The target was a DUF2147 domain-containing protein from Pseudomonadota.

Target sequence: MTSLPSRLCAVACAAGLALPAFAQSMSPVGAWNTIDDETKKVKSMVRITEKDGVLSGTVEKIVDPAKQDSKCDECAGDDPRKGKPVIGMTILTDLKKESDTVWSGGKILDPNNGKSYNAKVTVIDGGRKLEMRGSILFIGRTQTWVRAE

Starting minibinder: NEEEFEGVSKEQVIEAAREFAKHLKGGPYGGFFTREMLKNLIRYMRRVLSEEEFEELLNWMRRELQ

In silico complex, binder last:
Amino acid sequence: MTSLPSRLCAVACAAGLALPAFAQSMSPVGAWNTIDDETKKVKSMVRITEKDGVLSGTVEKIVDPAKQDSKCDECAGDDPRKGKPVIGMTILTDLKKESDTVWSGGKILDPNNGKSYNAKVTVIDGGRKLEMRGSILFIGRTQTWVRAE
Amino acid sequence: NEEEFEGVSKEQVIEAAREFAKHLKGGPYGGFFTREMLKNLIRYMRRVLSEEEFEELLNWMRRELQ
Repeated sequence: MTSLPSRLCAVACAAGLALPAFAQSMSPVGAWNTIDDETKKVKSMVRITEKDGVLSGTVEKIVDPAKQDSKCDECAGDDPRKGKPVIGMTILTDLKKESDTVWSGGKILDPNNGKSYNAKVTVIDGGRKLEMRGSILFIGRTQTWVRAE
Repeated sequence: NEEEFEGVSKEQVIEAAREFAKHLKGGPYGGFFTREMLKNLIRYMRRVLSEEEFEELLNWMRRELQ
């Protein structure tokens, strides 16, 4: 007769239920590697943070050594980011939760051409990837970002 | 993954083309989102417009961007 099967089973079930649920975040918050669509290599790192239910994203690193001093020279004249360094710049703003995996209603700036687009992000692949969709009306395209670590 | 919107009308595509031209006015025209969204818009224009309507709208966009 097994002497301790019910106590071990209860402990294992409780521990198993608690740990897997919080091992991988389905939140966009955190650091993300952006991928160059042509080379398929990491291009930059964007850190997404939350304040009062609103997400924003800031360029934390740029991989290309030649672009460390990049600035948003093409930003609109009334954009406070005009002429500012891209490293440290907030390029993603105003994202609010739409569903368990979707945040929307935001804007994303491309600091190289100074144009902003409507932004939606979707957390996929168990929290390991993020689909960043930029759009004007229904016309849009999506980049996939990979969680950094 | 690229999203596809079924049932897009001619009117919606024309509105999108006008908004996109307004967005691009003054250049520059580079960057991933600008280039890839233009490709997407052109694909919708070809799907819902006649050849004559397509060329007319495309020529209008080119003129607006100059």

All structures and changes in binding described here were computed, and none was measured.

The first candidate combined F20V, G27H and M37I. In the starting binder, Phe20 touched target Ile136, the Gly27 backbone hydrogen-bonded to target Lys115, and Met37 lay across target Tyr117, Ser135, Ile136 and Ile139 through Arg141. For this variant, predicted binding improved, and it became the parent sequence. Val20 still met Ile136, His27 reached target Glu74 and Asn113, and Ile37 kept the methionine's partners except Arg141. Compact, branched side chains may have suited this largely nonpolar patch, although no edit could be credited alone.

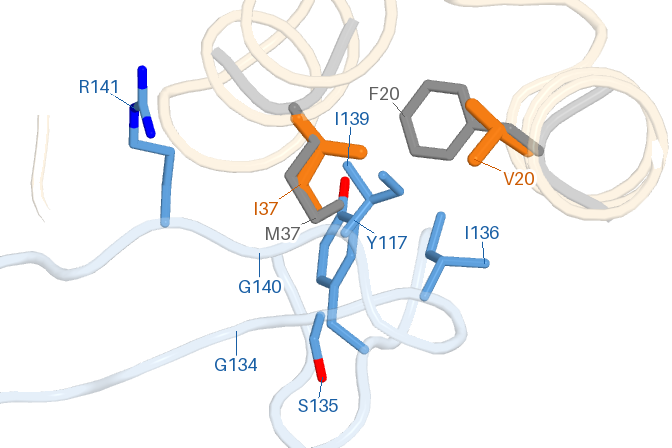
M37I and F20V near target Tyr117, Ile136 and Ile139, with old side chains gray, new ones orange and target residues blue. These views use one predicted model apiece and draw its polar contacts as dashes; the text goes by what most predictions agree on, which may be fewer bonds.

Next came A16M and L24A. Binder Ala16, in the first helix, touched target Phe138, while Leu24 rested against target Lys115 and Ile136. The pair was predicted to destabilize the complex and was dropped. Met16 met Ile139 instead, and Ala24 had no lasting contact. Lost hydrophobic packing at position 24 or crowding at 16 could have been responsible.

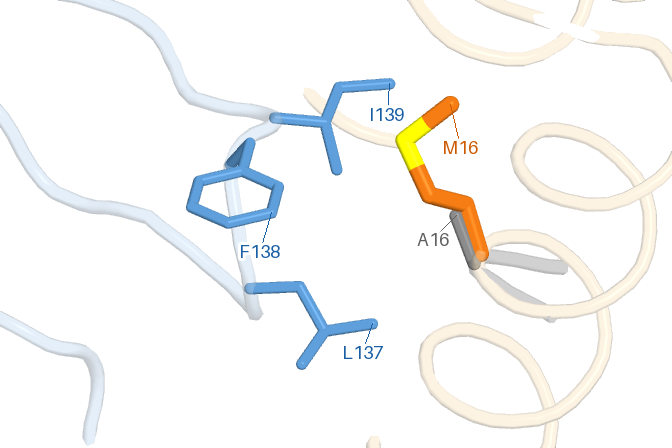
A16M beside target Leu137, Phe138 and Ile139.

G31F and E36Y replaced a binder loop glycine that grazed target Asp110 and Asn113, and a glutamate that formed a salt bridge with target Arg141. Compared with the parent sequence, this candidate showed a loss of predicted affinity. Phe31 reached target Lys43 and Gln143, Tyr36 found no stable partner, and the binder shifted, separating its Leu24 from the target. Accommodating a ring in place of glycine may have disturbed the fit elsewhere.

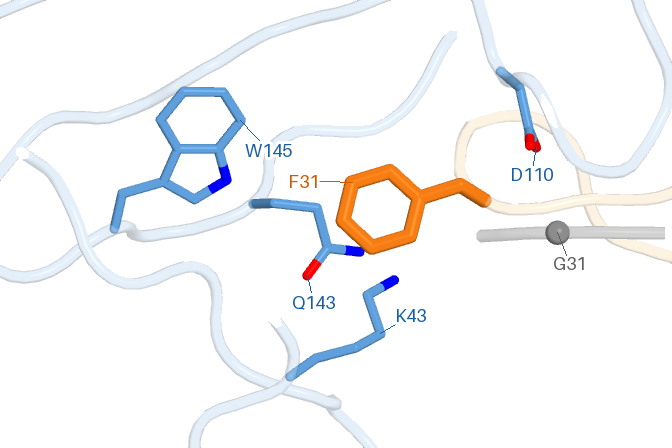
G31F with target Lys43, Asp110, Gln143 and Trp145.

T34A and K39R both fell in the binder's second helix, where Thr34 hydrogen-bonded to target Asn113 and Tyr117 and Lys39 had no regular partner. They did essentially nothing to predicted binding and were not kept. Ala34 only brushed those residues, and Arg39 remained unengaged. The threonine's hydrogen bonds were apparently dispensable, perhaps because water could satisfy the same groups.

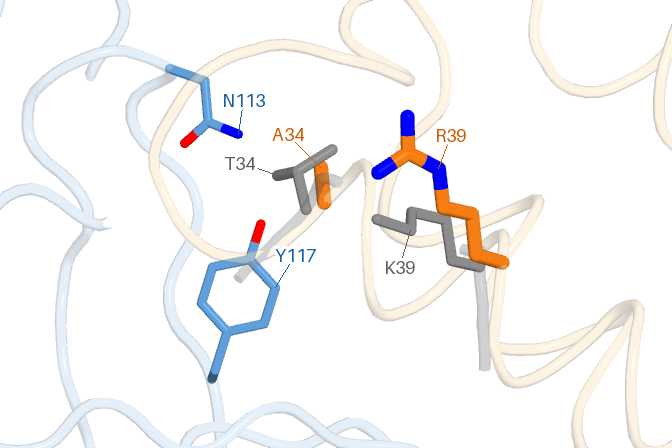
T34A and K39R, with target Asn113 and Tyr117.

Another candidate paired E15F with E36G. Binder Glu15 had only fleeting contact with target Leu137, whereas Glu36 held the salt bridge to target Arg141. Following these edits, predicted binding was enhanced, and this became the parent sequence. Phe15 settled against Leu137, while Gly36 hardly reached Arg141. Covering a leucine with an aromatic ring may have been worth more than the ion pair, since exposed salt bridges often contribute little.

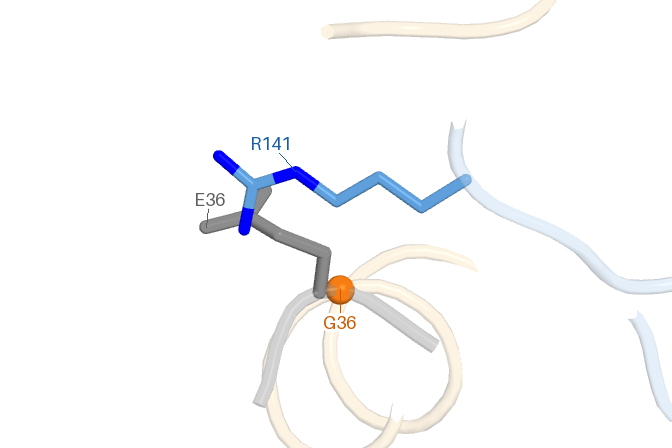
E36G beside target Arg141.

Q12G and Y44F altered binder Gln12, which skimmed target Phe138, and Tyr44, which lay against target Phe138 and Ile139. Judged against the parent sequence, they conferred no clear change in predicted binding and were set aside. Gly12 stayed marginal and Phe44 kept both partners, suggesting that the tyrosine's hydroxyl mattered little.

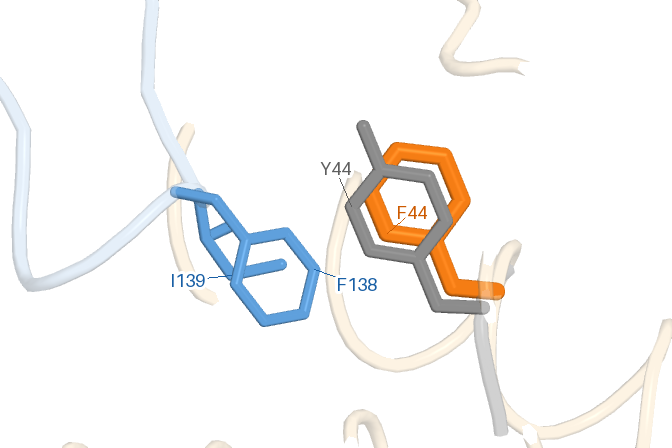
Y44F against target Phe138 and Ile139.

N1Q, I37D and N40H were then combined. Binder Asn1 and Asn40 hydrogen-bonded to the target backbone at Thr142 and Gly140, respectively, and Ile37 occupied the patch around target Tyr117 and Ile136. Predicted binding deteriorated sharply, and the candidate was rejected. It could not be placed reliably on the target, so its contacts were unknown. The cost of burying a charged aspartate among nonpolar groups was a plausible cause, though not an isolated one.

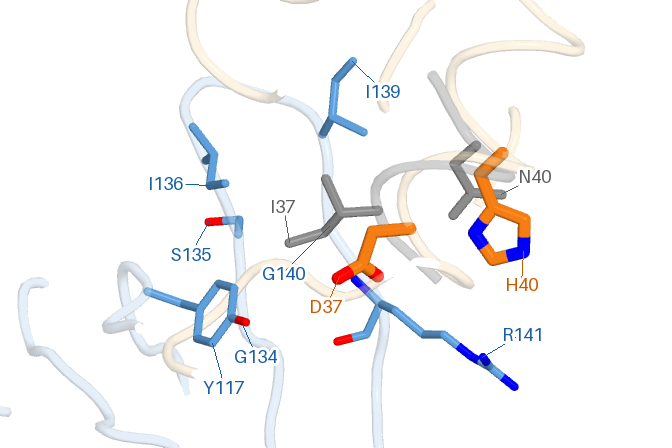
I37D and N40H laid onto the parent sequence's pose, near target Tyr117, Ile136 and Gly140.

V8P and F32L changed binder Val8, which touched target Phe138, and Phe32, which spanned target Asp37 and Arg141 through Gln143. The computed outcome was a less stable complex, so neither was retained. Pro8 still met Phe138, though binder Phe5 no longer did. Leu32 packed only against Gln143, with backbone hydrogen bonds to that residue and target Asp110. Either a distorted amino-terminal loop or leucine's poorer fit might have explained the loss.

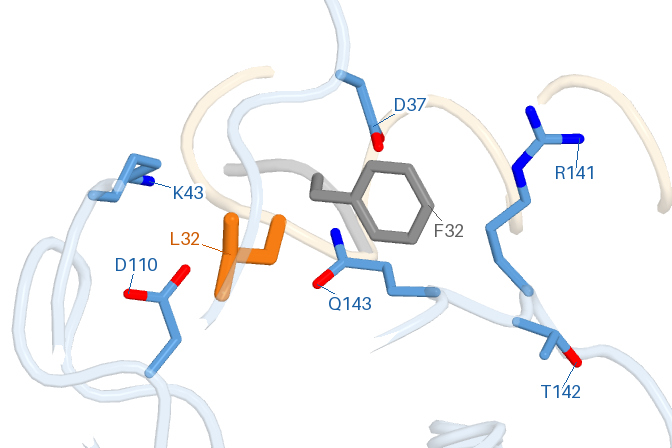
F32L with target Asp37, Asp110 and Arg141 through Gln143.

F5Y and I37L were conservative edits to binder Phe5, which rested on target Phe138, and Ile37, in the patch around target Tyr117 and Ile136. Relative to the parent sequence, the candidate lost predicted affinity. Tyr5 disengaged, Leu37 lost target Gly140, and binder Phe32 gave up much of its packing. As leucine and isoleucine are equal in size, any effect at position 37 probably came from shape.

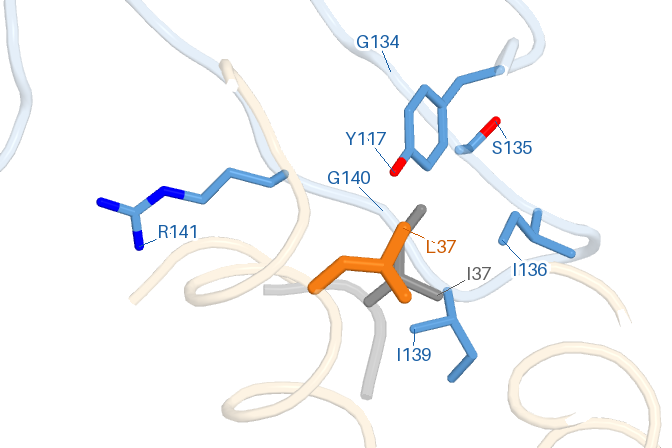
I37L among target Tyr117, Ile136, Ile139 and Gly140.

F5Y appeared again, now with F33S. Binder Phe5 touched target Phe138, and Phe33 sat among target Ile108, Tyr117, Gly134, Arg141 and Gln143. This combination greatly reduced predicted binding and was discarded. Tyr5 kept its contact this time, but Ser33 offered only a hydrogen bond to target Asp110. Emptying the space filled by the ring was the likelier cause.

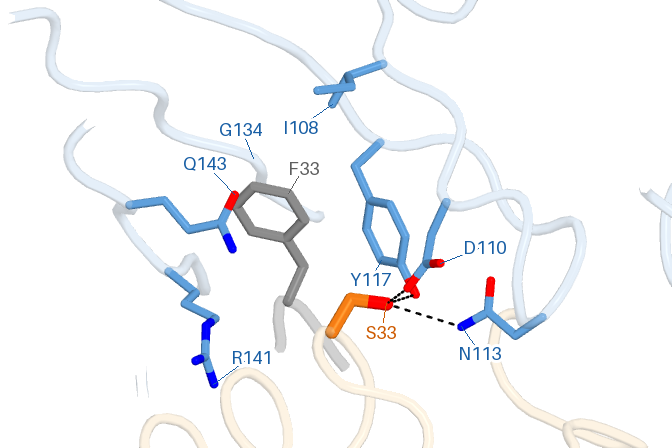
F33S with target Ile108, Asp110, Tyr117 and Arg141.

G36E and I37M restored two starting residues, replacing binder Gly36, at the margin of target Arg141, and Ile37, beside target Tyr117 and Ile136. Following these edits, predicted binding fell steeply, and the parent sequence stood. Glu36 touched Arg141 without forming a salt bridge, and Met37 had the same partners as isoleucine. Binder Glu3 and Phe5, however, lost their holds on target Arg133 and Phe138. The contacts did not readily explain so large a drop, though it agreed with the earlier gains when these residues were replaced.

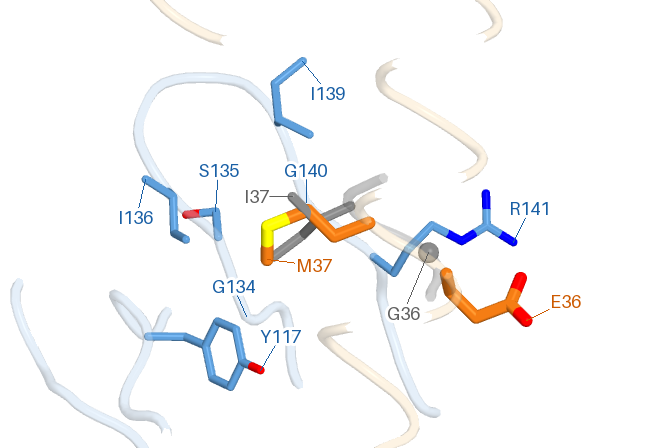
I37M and G36E near target Tyr117, Ile136 and Arg141.

F33K and N40E introduced charges at binder Phe33, nestled by target Ile108 and Tyr117, and Asn40, bonded to the backbone of target Gly140. Judged against the parent sequence, they conferred greatly diminished predicted binding. Lys33 touched Tyr117 and hydrogen-bonded to target Gln143, while Glu40 traded the backbone bond for contact with target Ile139. Lysine probably replaced the ring's packing poorly, and glutamate could not donate a hydrogen bond as asparagine had.

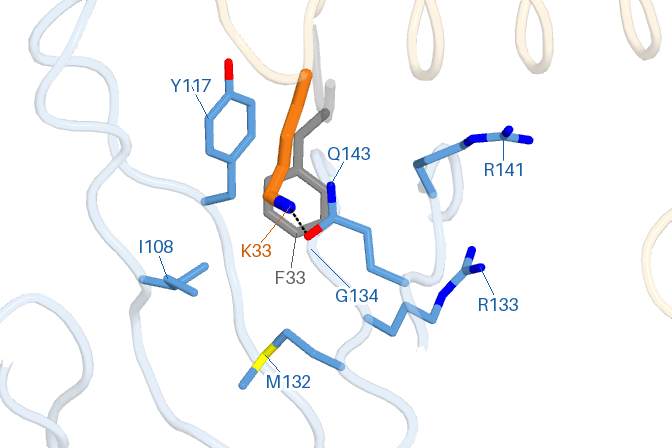
F33K with target Ile108, Tyr117 and Gln143.

E19Q, L24W and F32L were tried together. Binder Glu19 touched target Leu137, Leu24 met target Tyr117 and Ile136, and Phe32 covered target Asp37 and Arg141 through Gln143. For this variant, predicted binding deteriorated severely, and it was abandoned. Gln19 and Trp24 kept their partners, the latter adding a hydrogen bond to Tyr117, while Leu32 lay against target Asp110 and Gln143. Tryptophan may have been too bulky, since binder His27 lost target Asn113, but F32L could have shared the blame.

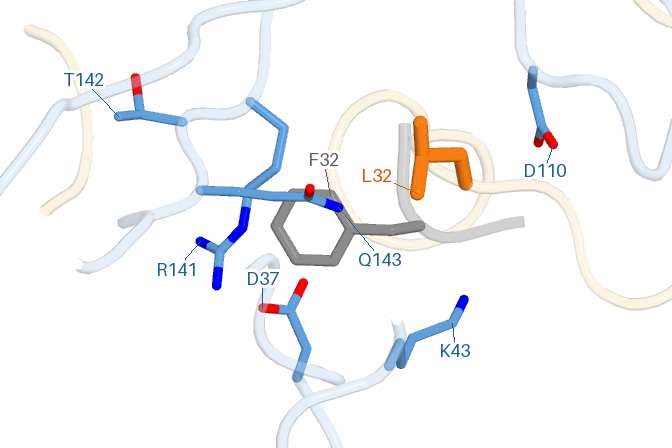
F32L beside target Asp37, Asp110, Arg141 and Gln143.

N1S and A16E changed binder Asn1, bonded to the backbone of target Thr142, and Ala16, next to target Phe138. They were predicted to destabilize the complex and were not adopted. Ser1 lost its bond, while Glu16 touched target Leu137 and Ile139 and hydrogen-bonded to the backbone of Phe138 and Ile139. Those bonds may not have repaid the cost of bringing a carboxylate into a hydrophobic stretch.

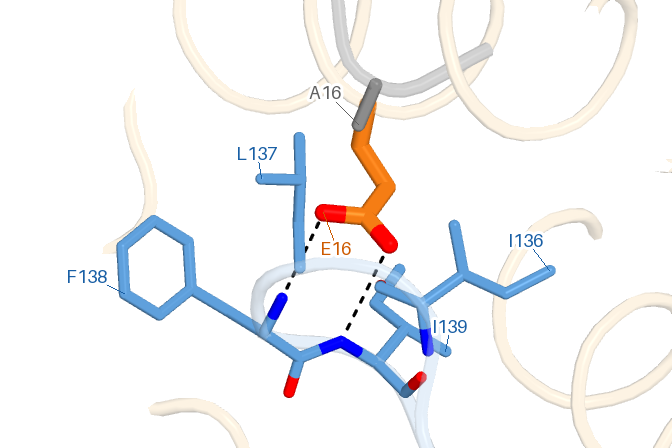
A16E against target Ile136 through Ile139.

T34A returned alongside L41A. Binder Thr34 hydrogen-bonded to target Asn113 and Tyr117, and Leu41 touched target Ile139. Compared with the parent sequence, this candidate gained predicted affinity and took its place. Ala34 gave up the bonds, but Ala41 still met Ile139, which binder Ala16 and Val20 now reached too. Trimming the leucine may have let Ile139 nestle between the helices. The earlier neutral result involving T34A pointed toward L41A, without proving its role.

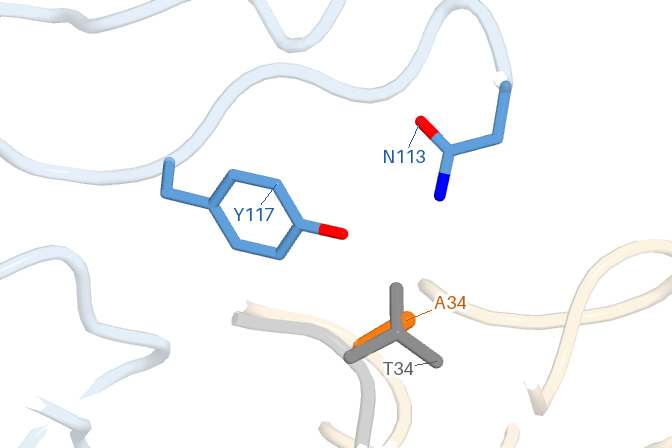
T34A beside target Asn113 and Tyr117.

G30S and R62M altered binder Gly30, whose backbone bonded to target Asn113, and Arg62, in the third helix without a target partner. Their effect on predicted binding was negligible, and they were left out. Ser30 kept the bond, which required no particular side chain, and Met62 stayed out of contact.

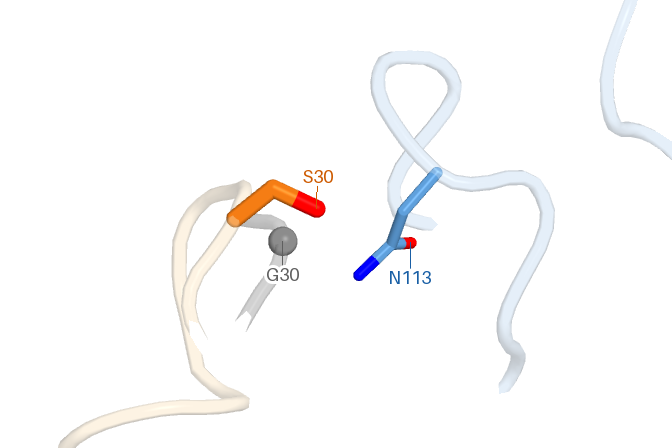
G30S beside target Asn113.

F32P was paired with E55R. Binder Phe32 covered target Asp37 and Arg141 through Gln143, with backbone bonds to Asp110 and Arg141, while Glu55 had no partner. Following these edits, predicted binding was about the same, and the parent sequence was kept. Pro32 touched only Gln143, and Arg55 remained uninvolved. The contacts did not explain this tolerance. Proline often suits the start of a helix, which might have offset the lost packing in a way leucine could not.

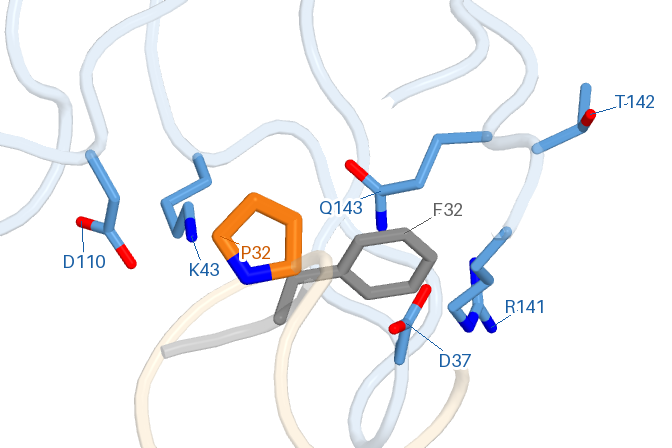
F32P with target Asp37, Asp110 and Arg141 through Gln143.

N1R and F33A replaced binder Asn1, bonded to the backbone of target Thr142, and Phe33, enclosed by target Ile108, Tyr117, Gly134 and Arg141. Judged against the parent sequence, they conferred diminished predicted binding and were rejected. Arg1 scarcely reached Thr142, and Ala33 retained only Tyr117. As with serine and lysine, losing the ring probably left its site poorly filled.

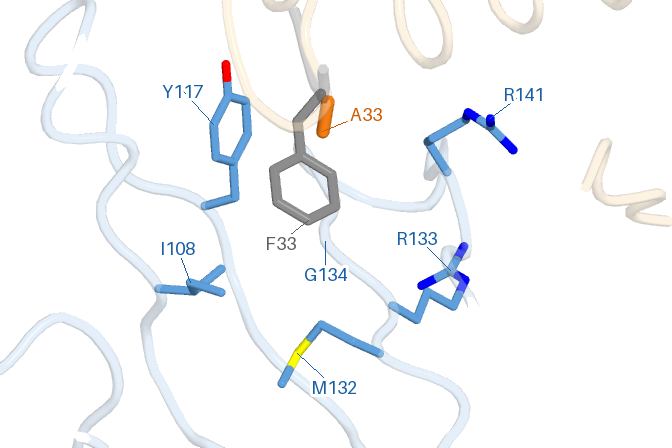
F33A with target Ile108, Tyr117, Gly134 and Arg141.

The best design was therefore the candidate that added T34A and L41A to E15F, F20V, G27H, E36G and M37I. Its predicted binding was far better than that of the starting sequence, and its interface was modelled with confidence.

Final sequence: NEEEFEGVSKEQVIFAAREVAKHLKGHPYGGFFARGILKNAIRYMRRVLSEEEFEELLNWMRRELQ

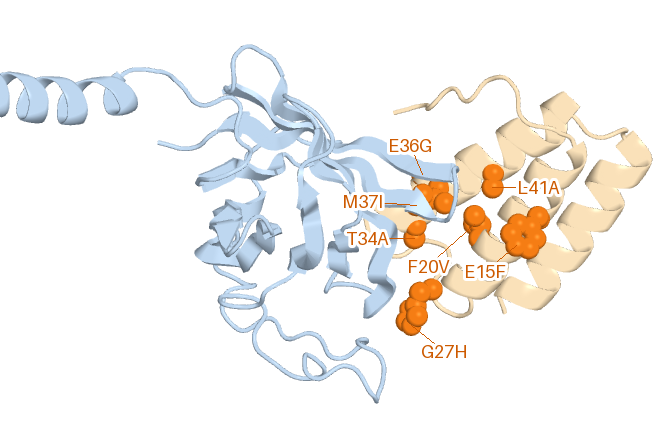
The final complex, with the target pale blue, the binder pale orange and side chains that differ from the start as orange spheres.

Taken together, the predictions favored close hydrophobic packing around target Tyr117 and Ile136 through Ile139. At the center, they favored phenylalanine at binder position 33, beside target Ile108 and Tyr117, and isoleucine at 37. Around that core, the preferred binder had aromatic rings at 5, 15 and 44 against target Leu137, Phe138 and Ile139, small nonpolar residues at 16, 20 and 41, leucine at 24 and glycine at 36. At the rim, it kept binder Glu3 paired with target Arg133, His27 against target Glu74, and Asn1 and Asn40 bonded to the target backbone.

The predictions disfavored candidates with charged residues at binder positions 16, 33 or 37, small residues at 33, leucine at 32, or added bulk at 16, 24 or 31. The polar contacts of binder Thr34 and Glu36 appeared expendable, as did the ring at 32 when proline replaced it. Because edits always came in combination, each of these preferences remained an inference.